# Side-chain swaps in an antibody Fv against HypC

The target is hydrogenase maturation factor HypC from Rhizobium leguminosarum bv. viciae.

Target sequence: MCLAIPVQVKELLPDNMAKVTLDGVSKIVSTALVDDVKVGDYVVLHVGYALAKIDPEEAERTLALIRERAMGDAA

Starting Fv, numbered sequentially along each chain: VH: QVQLVQSGAEVKKPGASVKVSCKASGYTFTDYEMNWVRQAPGQGLEWMGEIDPKSGGTYYDEKFQGRVTMTRDTSISTAYMELSRLRSDDTAVYYCARYEWDTLGSFAYWGQGTTVTVSS VL: DIQMTQSPSFLSASVGDRVTITCRASQSITNVLAWYQQKPEKAPKRLIYKASTLDSGVPSRFSGSGSGTEFTLTISSLQPEDFATYYCQQNLGFTATFGQGTKLEIK

Backbone model:
């Protein structure tokens, strides 16, 4: 199952790109599909693209669900 | 001059674990994420995951979840990749590679590779 | 995950030939695409990054083009040292994906 993953924007880059972080790891993603992204925003990713901004509380809830499923699938 | 030097070849039995080291020099170790890529004999390149040396945070490819652990020791500028419950199809050359921010995450610097052989 | 499909898997050519290797992404990766050359028992060497930017020290006979889902690596006039395996790589987002490789052999 392909899940949308919440990440936090750390730096805006040229050409609708951004540096984002998840669990202490940073990567470059496209923000071309979402308007008005700012440093500190949380966005949901799908396969390298930000799809929408979400609030921090929803981001944490979504990450907790993703981590629970990952632990349940480890068996 | 950026250099990544890996530990030597390993021969392991199925069910064992292997830990490969990658010592970095010529740059500030904590400024760049370290990636691990493997290549089975005669096969292509397979990304395994990465570690941010500053935070210690990791992100693993789904294929290796539960079997891979990436760590680092910032005092000696060294990253580690440990793979557990080894199988014969884990036989491969394992590379460390540095994530390059200014080139959108391509890998300009690679370690020399560490051959891990898993045989019964 | 983004799938990267290279074609051809094997290519036989002569010194002096022009060759083209193609890489297709399963969805747009913008220009977040690199090309690597690998010789036997050696680590990969980066040739091109950002789809079309030639790495320092790489001969000008190498060129890259494409954006979105279709990318090409072109060698305008093959030299003996160009016989190797070539990989494309995408790295948009949290997973890196390599194409399966193109082995370029001497005819």
């Amino acid at each position: 199952m392909c899940l949308a993953i919440p990440v936090q924007v750390k730096e805006l880059l040229p050409d609708n790109m951004a540096k984002v972080t998840l669990d202490g790891v940073s990567k470059i993603v496209s923000t071309a599909l979402v308007d008005d992204v700012k440093v500190g925003d949380y966005v949901v990713l799908h396969v390298g693209y930000a799809l929408a901004k979400i609030d921090p509380e929803e981001a944490e809830r979504t990450l907790a669900l993703i981590r629970e499923r990952a632990m349940g699938d480890a068996a | 001059q950026v250099q990544l030097v890996q530990s030597g070849a390993e021969v392991k039995k199925p069910g064992a674990s292997v830990k490969v080291s990658c010592k970095a020099s010529g740059y500030t170790f904590t400024d760049y994420e370290m990636n691990w890529v493997r290549q089975a004999p005669g096969q292509g390149l397979e990304w395994m995951g990465e570690i941010d040396p500053k935070s210690g945070g990791t992100y693993y490819d789904e294929k290796f979840q539960g079997r891979v652990t990436m760590t680092r020791d910032t005092s000696i500028s060294t990253a580690y990749m440990e793979l557990s419950r080894l199988r014969s199809d884990d036989t491969a050359v394992y590379y460390c590679a540095r994530y390059e921010w200014d080139t959108l995450g391509s890998f300009a610097y690679w370690g020399q590779g560490t051959t891990v052989t898993v045989s019964s | 995950d983004i799938q990267m499909t290279q074609s051809p898997s094997f290519l036989s050519a002569s010194v002096g030939d022009r060759v083209t290797i193609t890489c297709r992404a399963s969805q747009s990766i913008t220009n977040v695409l690199a090309w690597y050359q690998q010789k036997p028992e050696k680590a990969p060497k980066r040739l091109i990054y950002k789809a079309s930017t030639l790495d320092s020290g790489v001969p000008s006979r190498f060129s890259g083009s494409g954006s979105g889902t279709e990318f090409t690596l072109t060698i305008s006039s093959l030299q003996p040292e160009d016989f190797a395996t070539y990989y494309c790589q995408q790295n948009l987002g949290f997973t890196a994906t390599f194409g399966q490789g193109t082995k370029l052999e001497i005819k």

All structures and outcomes here are computed predictions, with no experiment to confirm them.

## 1. VH T58M

VH T58M scores about level with the starting design, which remains the parent sequence. In CDR-H2, threonine only grazes target D23 and V25, and the longer methionine does no more.

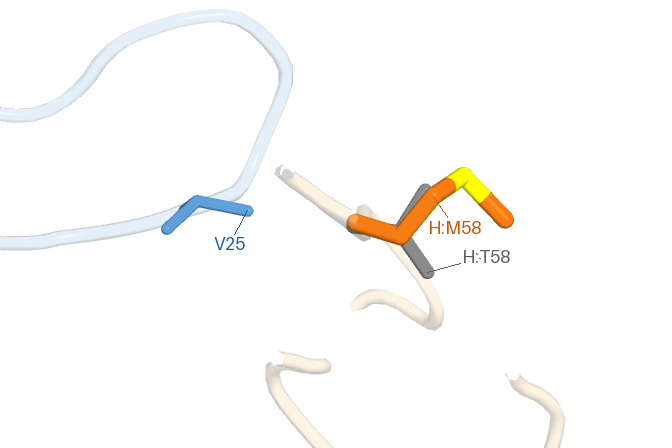
VH T58M beside target V25, with the old side chain gray, the new one orange and the target blue. Dashes in these pictures mark polar contacts in a single prediction; the text follows the consensus of the predictions, so the two can differ.

## 2. VH S55N

Computed binding probably goes down with VH S55N, so the swap is dropped. Both side chains lie against target G24 and hydrogen-bond to its backbone. Nearby in CDR-H2, VH Y59 loses contact with target V25, a possible indirect cost.

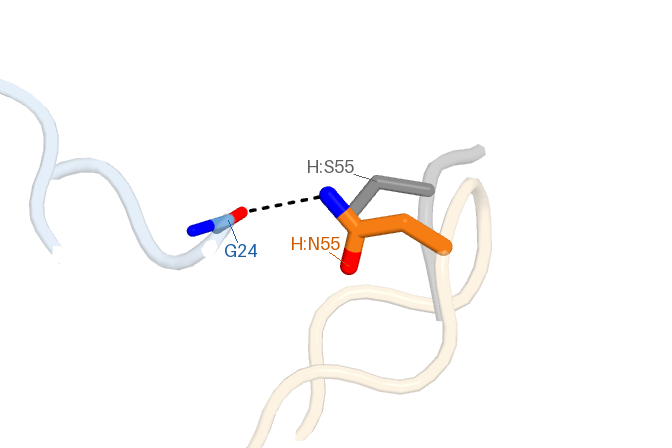
VH S55N beside target G24.

## 3. VH E33Q and VL F94E

Together, VH E33Q and VL F94E are predicted to boost binding, and this mutant becomes the parent sequence. VH Q33 in CDR-H1 keeps the glutamate's contacts with target V25 and S26, including a hydrogen bond to the S26 backbone.

CDR-L3 changes more. VL F94 lies against target V7, V20, L22, V25, K27 and L45, a largely hydrophobic patch. VL E94 keeps target L22, bonds through its own backbone to K27, and hydrogen-bonds to the backbone of V47 and G48. A carboxylate can accept bonds from a loop's backbone amides, which may help, but neither swap is tested alone.

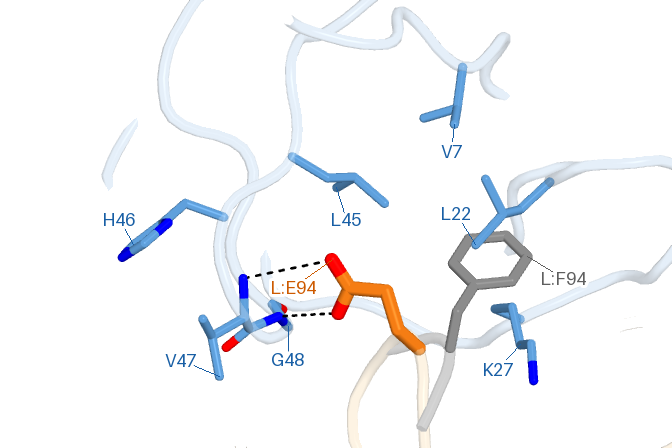
VL F94E among target V7, L22, K27, L45, H46, V47 and G48.

## 4. VH T58I and VL T30V

The mutant with VH T58I and VL T30V scores above the parent sequence and replaces it. VH I58 forms a backbone-to-backbone hydrogen bond with target D23, which threonine only brushed. In CDR-L1, VL V30 settles against target M17, where threonine made glancing contact.

VH L104 and VL V32 also reach target M17, and VL L92 meets target I28. A hydrophobic cluster around the methionine plausibly helps, though its share cannot be separated from that of the new backbone bond.

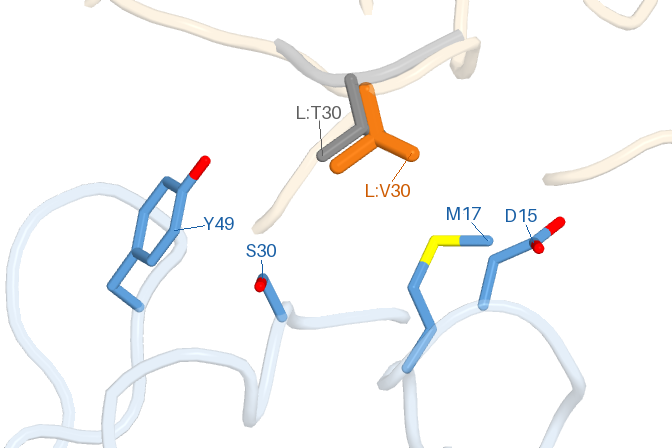
VL T30V with target D15, M17, S30 and Y49.

## 5. VH Q33Y and VH W101I

Computed binding goes down sharply with VH Q33Y and VH W101I, and neither is kept. VH Y33 trades the glutamine's hold on target S26 for a bond to the V25 backbone and contact with K27. In CDR-H3, VH I101 retains the tryptophan's partners, target K19, S26 and I28, and adds K27.

CDR-H2 gains some contacts, but VH E50 loses target V25, VH S55 its bond to target G24, and VH Y59 its contact with target L22. The bulky tyrosine may displace its neighbours, although either swap could be responsible.

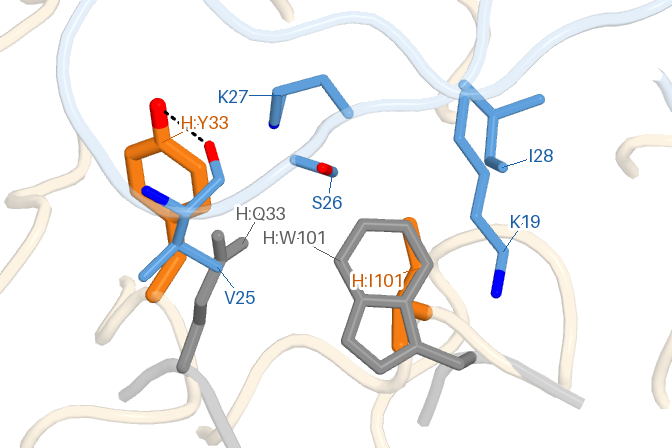
VH Q33Y and VH W101I with target K19, V25, S26, K27 and I28.

## 6. VH W101E

VH W101E scores slightly above the parent sequence and is carried forward. Tryptophan rests against target K19, S26 and I28. Glutamate stays against K19, forms a salt bridge with it and hydrogen-bonds to S26. Pairing with the lysine seems to repay the lost aromatic surface by a small margin.

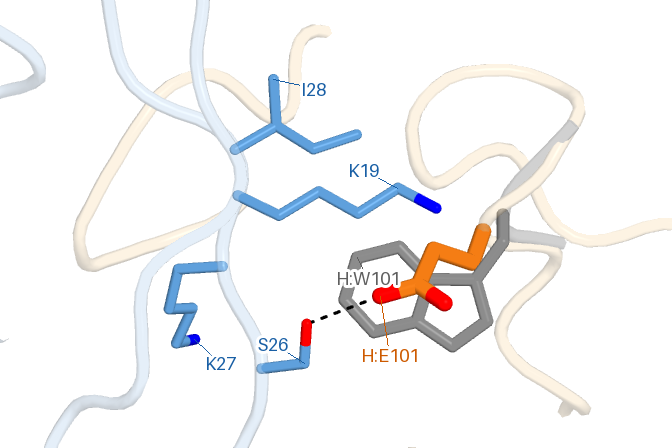
VH W101E with target K19, S26, K27 and I28.

## 7. VH Q33E and VH Y99A

VH Q33E with VH Y99A leaves computed binding essentially unchanged, and the parent sequence stands. VH E33 keeps the glutamine's contacts and adds a hydrogen bond to target S26. VH Y99 by now only skims target S26, K27 and I28, and alanine makes no lasting contact. The ring appears dispensable here, unless the two swaps offset each other.

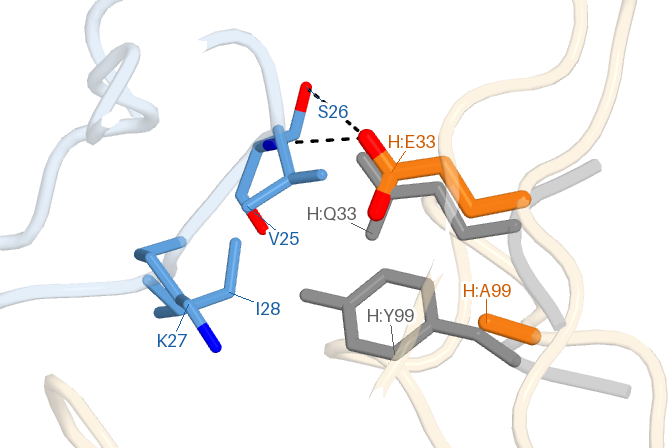
VH Q33E and VH Y99A with target V25, S26, K27 and I28.

## 8. VH D52R and VH G105V

The pair VH D52R and VH G105V scores far below the parent sequence and is discarded. Beforehand, VH D52 sits against target V25 and VH G105 grazes target I28. The mutant cannot be placed reliably, so contacts do not explain the loss. Reversing a charge with a long arginine could disturb CDR-H2, and losing glycine's flexibility could strain CDR-H3.

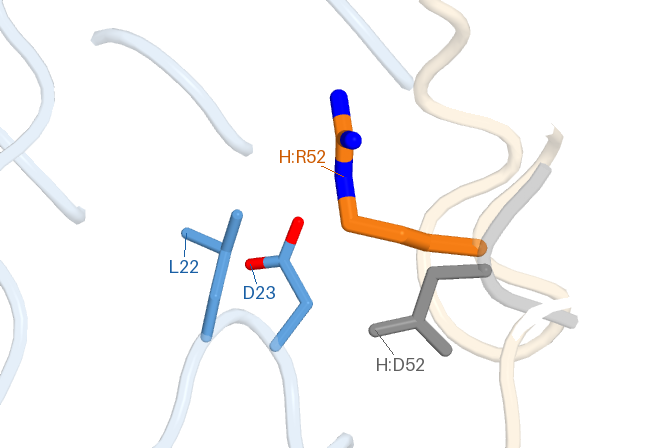
VH D52R near target L22 and D23, with the old binder overlaid on the new pose.

## 9. VH G57H

VH G57H is predicted to diminish binding and is not adopted. Histidine presses against target D23 and G24, which glycine hardly reaches, and VH Y59 gains target V25. However, VH E50 and VH D52 both lose that valine, and VH S55 loses its bond to target G24. The added bulk seems to unseat the surrounding loop.

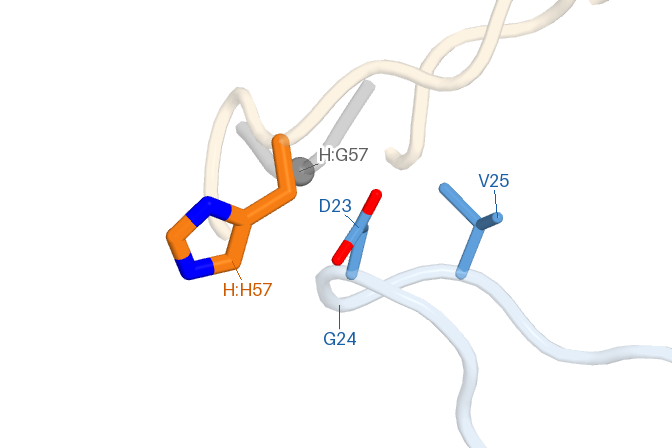
VH G57H with target D23, G24 and V25.

## 10. VL N31M

With VL N31M, computed binding holds roughly steady, so the parent sequence stays. Methionine turns the asparagine's faint contacts with target D15 and M17 into close ones, while VH Y59 loses target K27. The gain and loss may cancel.

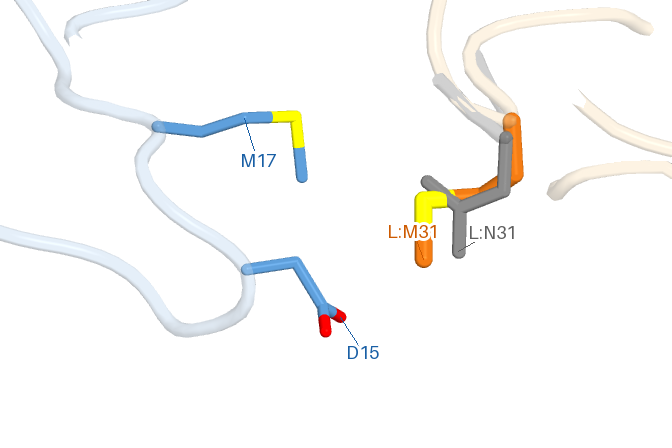
VL N31M beside target D15 and M17.

## 11. VH G105I and VL E94M

The mutant carrying VH G105I and VL E94M scores on a par with the parent sequence and is set aside. VH I105, like glycine, only brushes target I28. VL M94 lies against target L22, K27 and L45 but lacks the glutamate's bonds to V47 and G48.

Elsewhere, CDR-H2 loses its bonds to the backbone of target D23 and G24, while gains include a bond from VH Y99 to target K27 and contact between VH Q65 and target A70. Neither VH G105 nor VL E94 looks indispensable, perhaps because other contacts compensate.

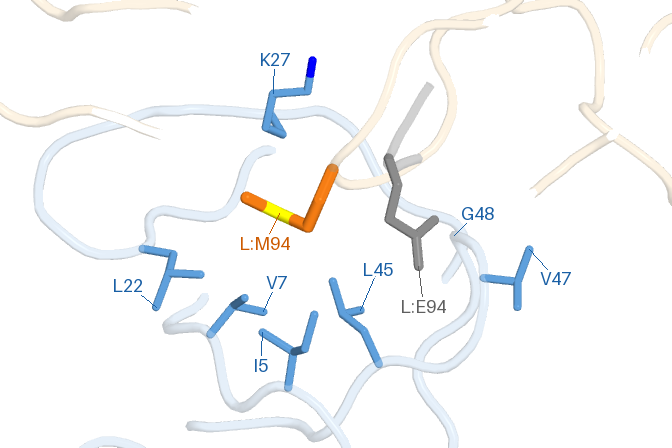
VL E94M among target I5, V7, L22, K27, L45, V47 and G48.

## 12. VH Y59E and VL L92N

Combining VH Y59E and VL L92N is predicted to diminish binding greatly, and both are dropped. In the parent sequence, VH Y59 covers target L22, D23 and K27, and VL L92 nestles against target V29, G48 and Y49. The mutant's pose is too uncertain to interpret. Lost nonpolar surface, or a new acid near target D23, could be the cause.

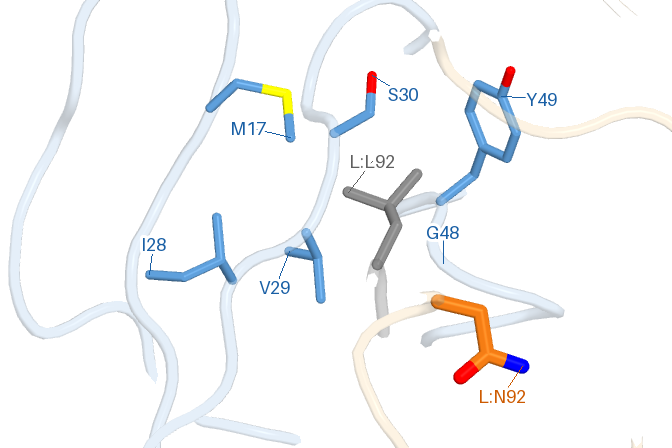
VL L92N with target M17, I28, V29, S30, G48 and Y49.

## 13. VH Y59K and VH L104V

VH Y59K plus VH L104V scores far below the parent sequence, which is retained. VH K59 gives up the tyrosine's contacts and merely grazes target V25. The shorter VH V104 keeps target I28 but loses M17.

The bonds from VH I58 to target D23 and from VH E101 to target S26 also vanish, and VH E101 comes close to the like-charged target E11. Poorer packing at either swapped position may let the interface shift.

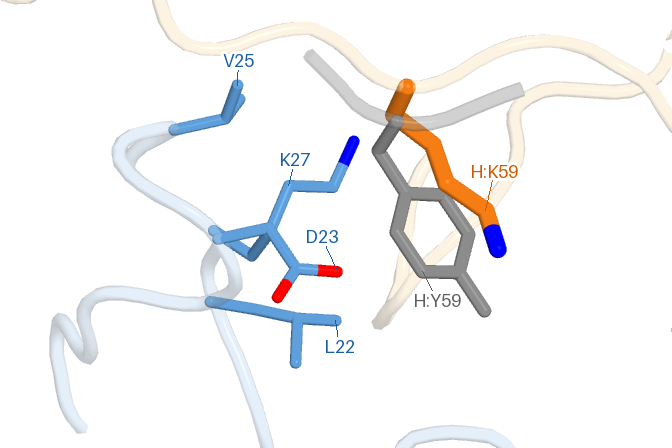
VH Y59K with target L22, D23, V25 and K27.

## 14. VH Q33E and VL E94F

Computed binding goes down when VH Q33E and VL E94F restore the starting residues, so neither is kept. VH E33 hydrogen-bonds to target S26 but loses the glutamine's close packing. VL F94 regains its hydrophobic patch at the expense of the bonds to target V47 and G48, and CDR-H2 loses its bonds to target D23 and G24. Since VH Q33E is tolerated in mutant 7, phenylalanine is the likelier cause, though it is not isolated.

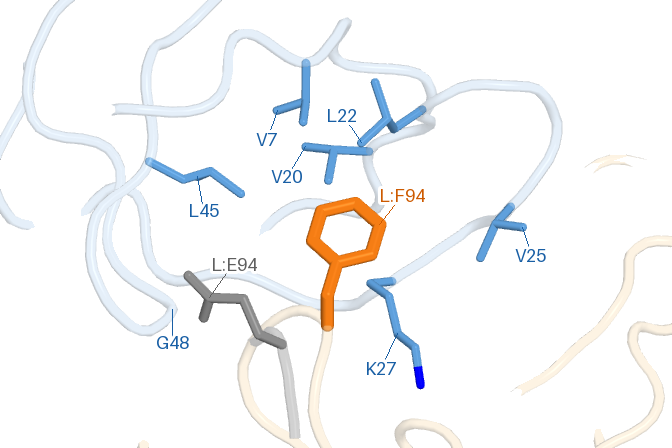
VL E94F among target V7, V20, L22, V25, K27, L45 and G48.

## The final design and what the predictions favor

Mutant 6 is the best overall and scores far above the start, with a confidently predicted interface. It carries VH E33Q, VH T58I, VH W101E, VL T30V and VL F94E.

Final sequence: VH: QVQLVQSGAEVKKPGASVKVSCKASGYTFTDYQMNWVRQAPGQGLEWMGEIDPKSGGIYYDEKFQGRVTMTRDTSISTAYMELSRLRSDDTAVYYCARYEEDTLGSFAYWGQGTTVTVSS VL: DIQMTQSPSFLSASVGDRVTITCRASQSIVNVLAWYQQKPEKAPKRLIYKASTLDSGVPSRFSGSGSGTEFTLTISSLQPEDFATYYCQQNLGETATFGQGTKLEIK

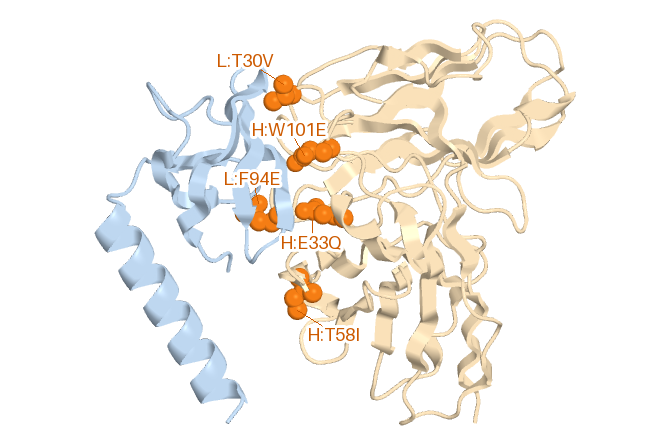
The final complex, with the target pale blue, the binder pale orange and the side chains that differ from the start as orange spheres.

The predictions favor a binder that hydrogen-bonds along HypC's backbone: VH I58 to target D23, VH S55 to G24, VH Q33 to S26, VL G93 to I28, and VL Q27 and VL E94 to the loop at V47. Acidic side chains suit the target's lysines, with VH E50 pairing with K27 and VH E101 with K19, the latter a slight gain over tryptophan. At VL 94, the favored design has glutamate, methionine appears tolerated, and phenylalanine seems less suitable despite its broad contacts.

The favored design also keeps nonpolar cover: an aromatic VH Y59 over target L22 and K27, aliphatic VH L104 and VL V30 around target M17, and VL L92 against target V29 and Y49.

The predictions argue against histidine at VH 57 and probably asparagine at VH 55. On the evidence of paired swaps only, they also discourage charged residues at VH 59, arginine at VH 52 with valine at VH 105, tyrosine at VH 33 with isoleucine at VH 101, a polar VL 92 and a shorter VH 104. Against this target, a new contact seems most useful when it leaves the bonds between CDR-H2 and the target backbone in place.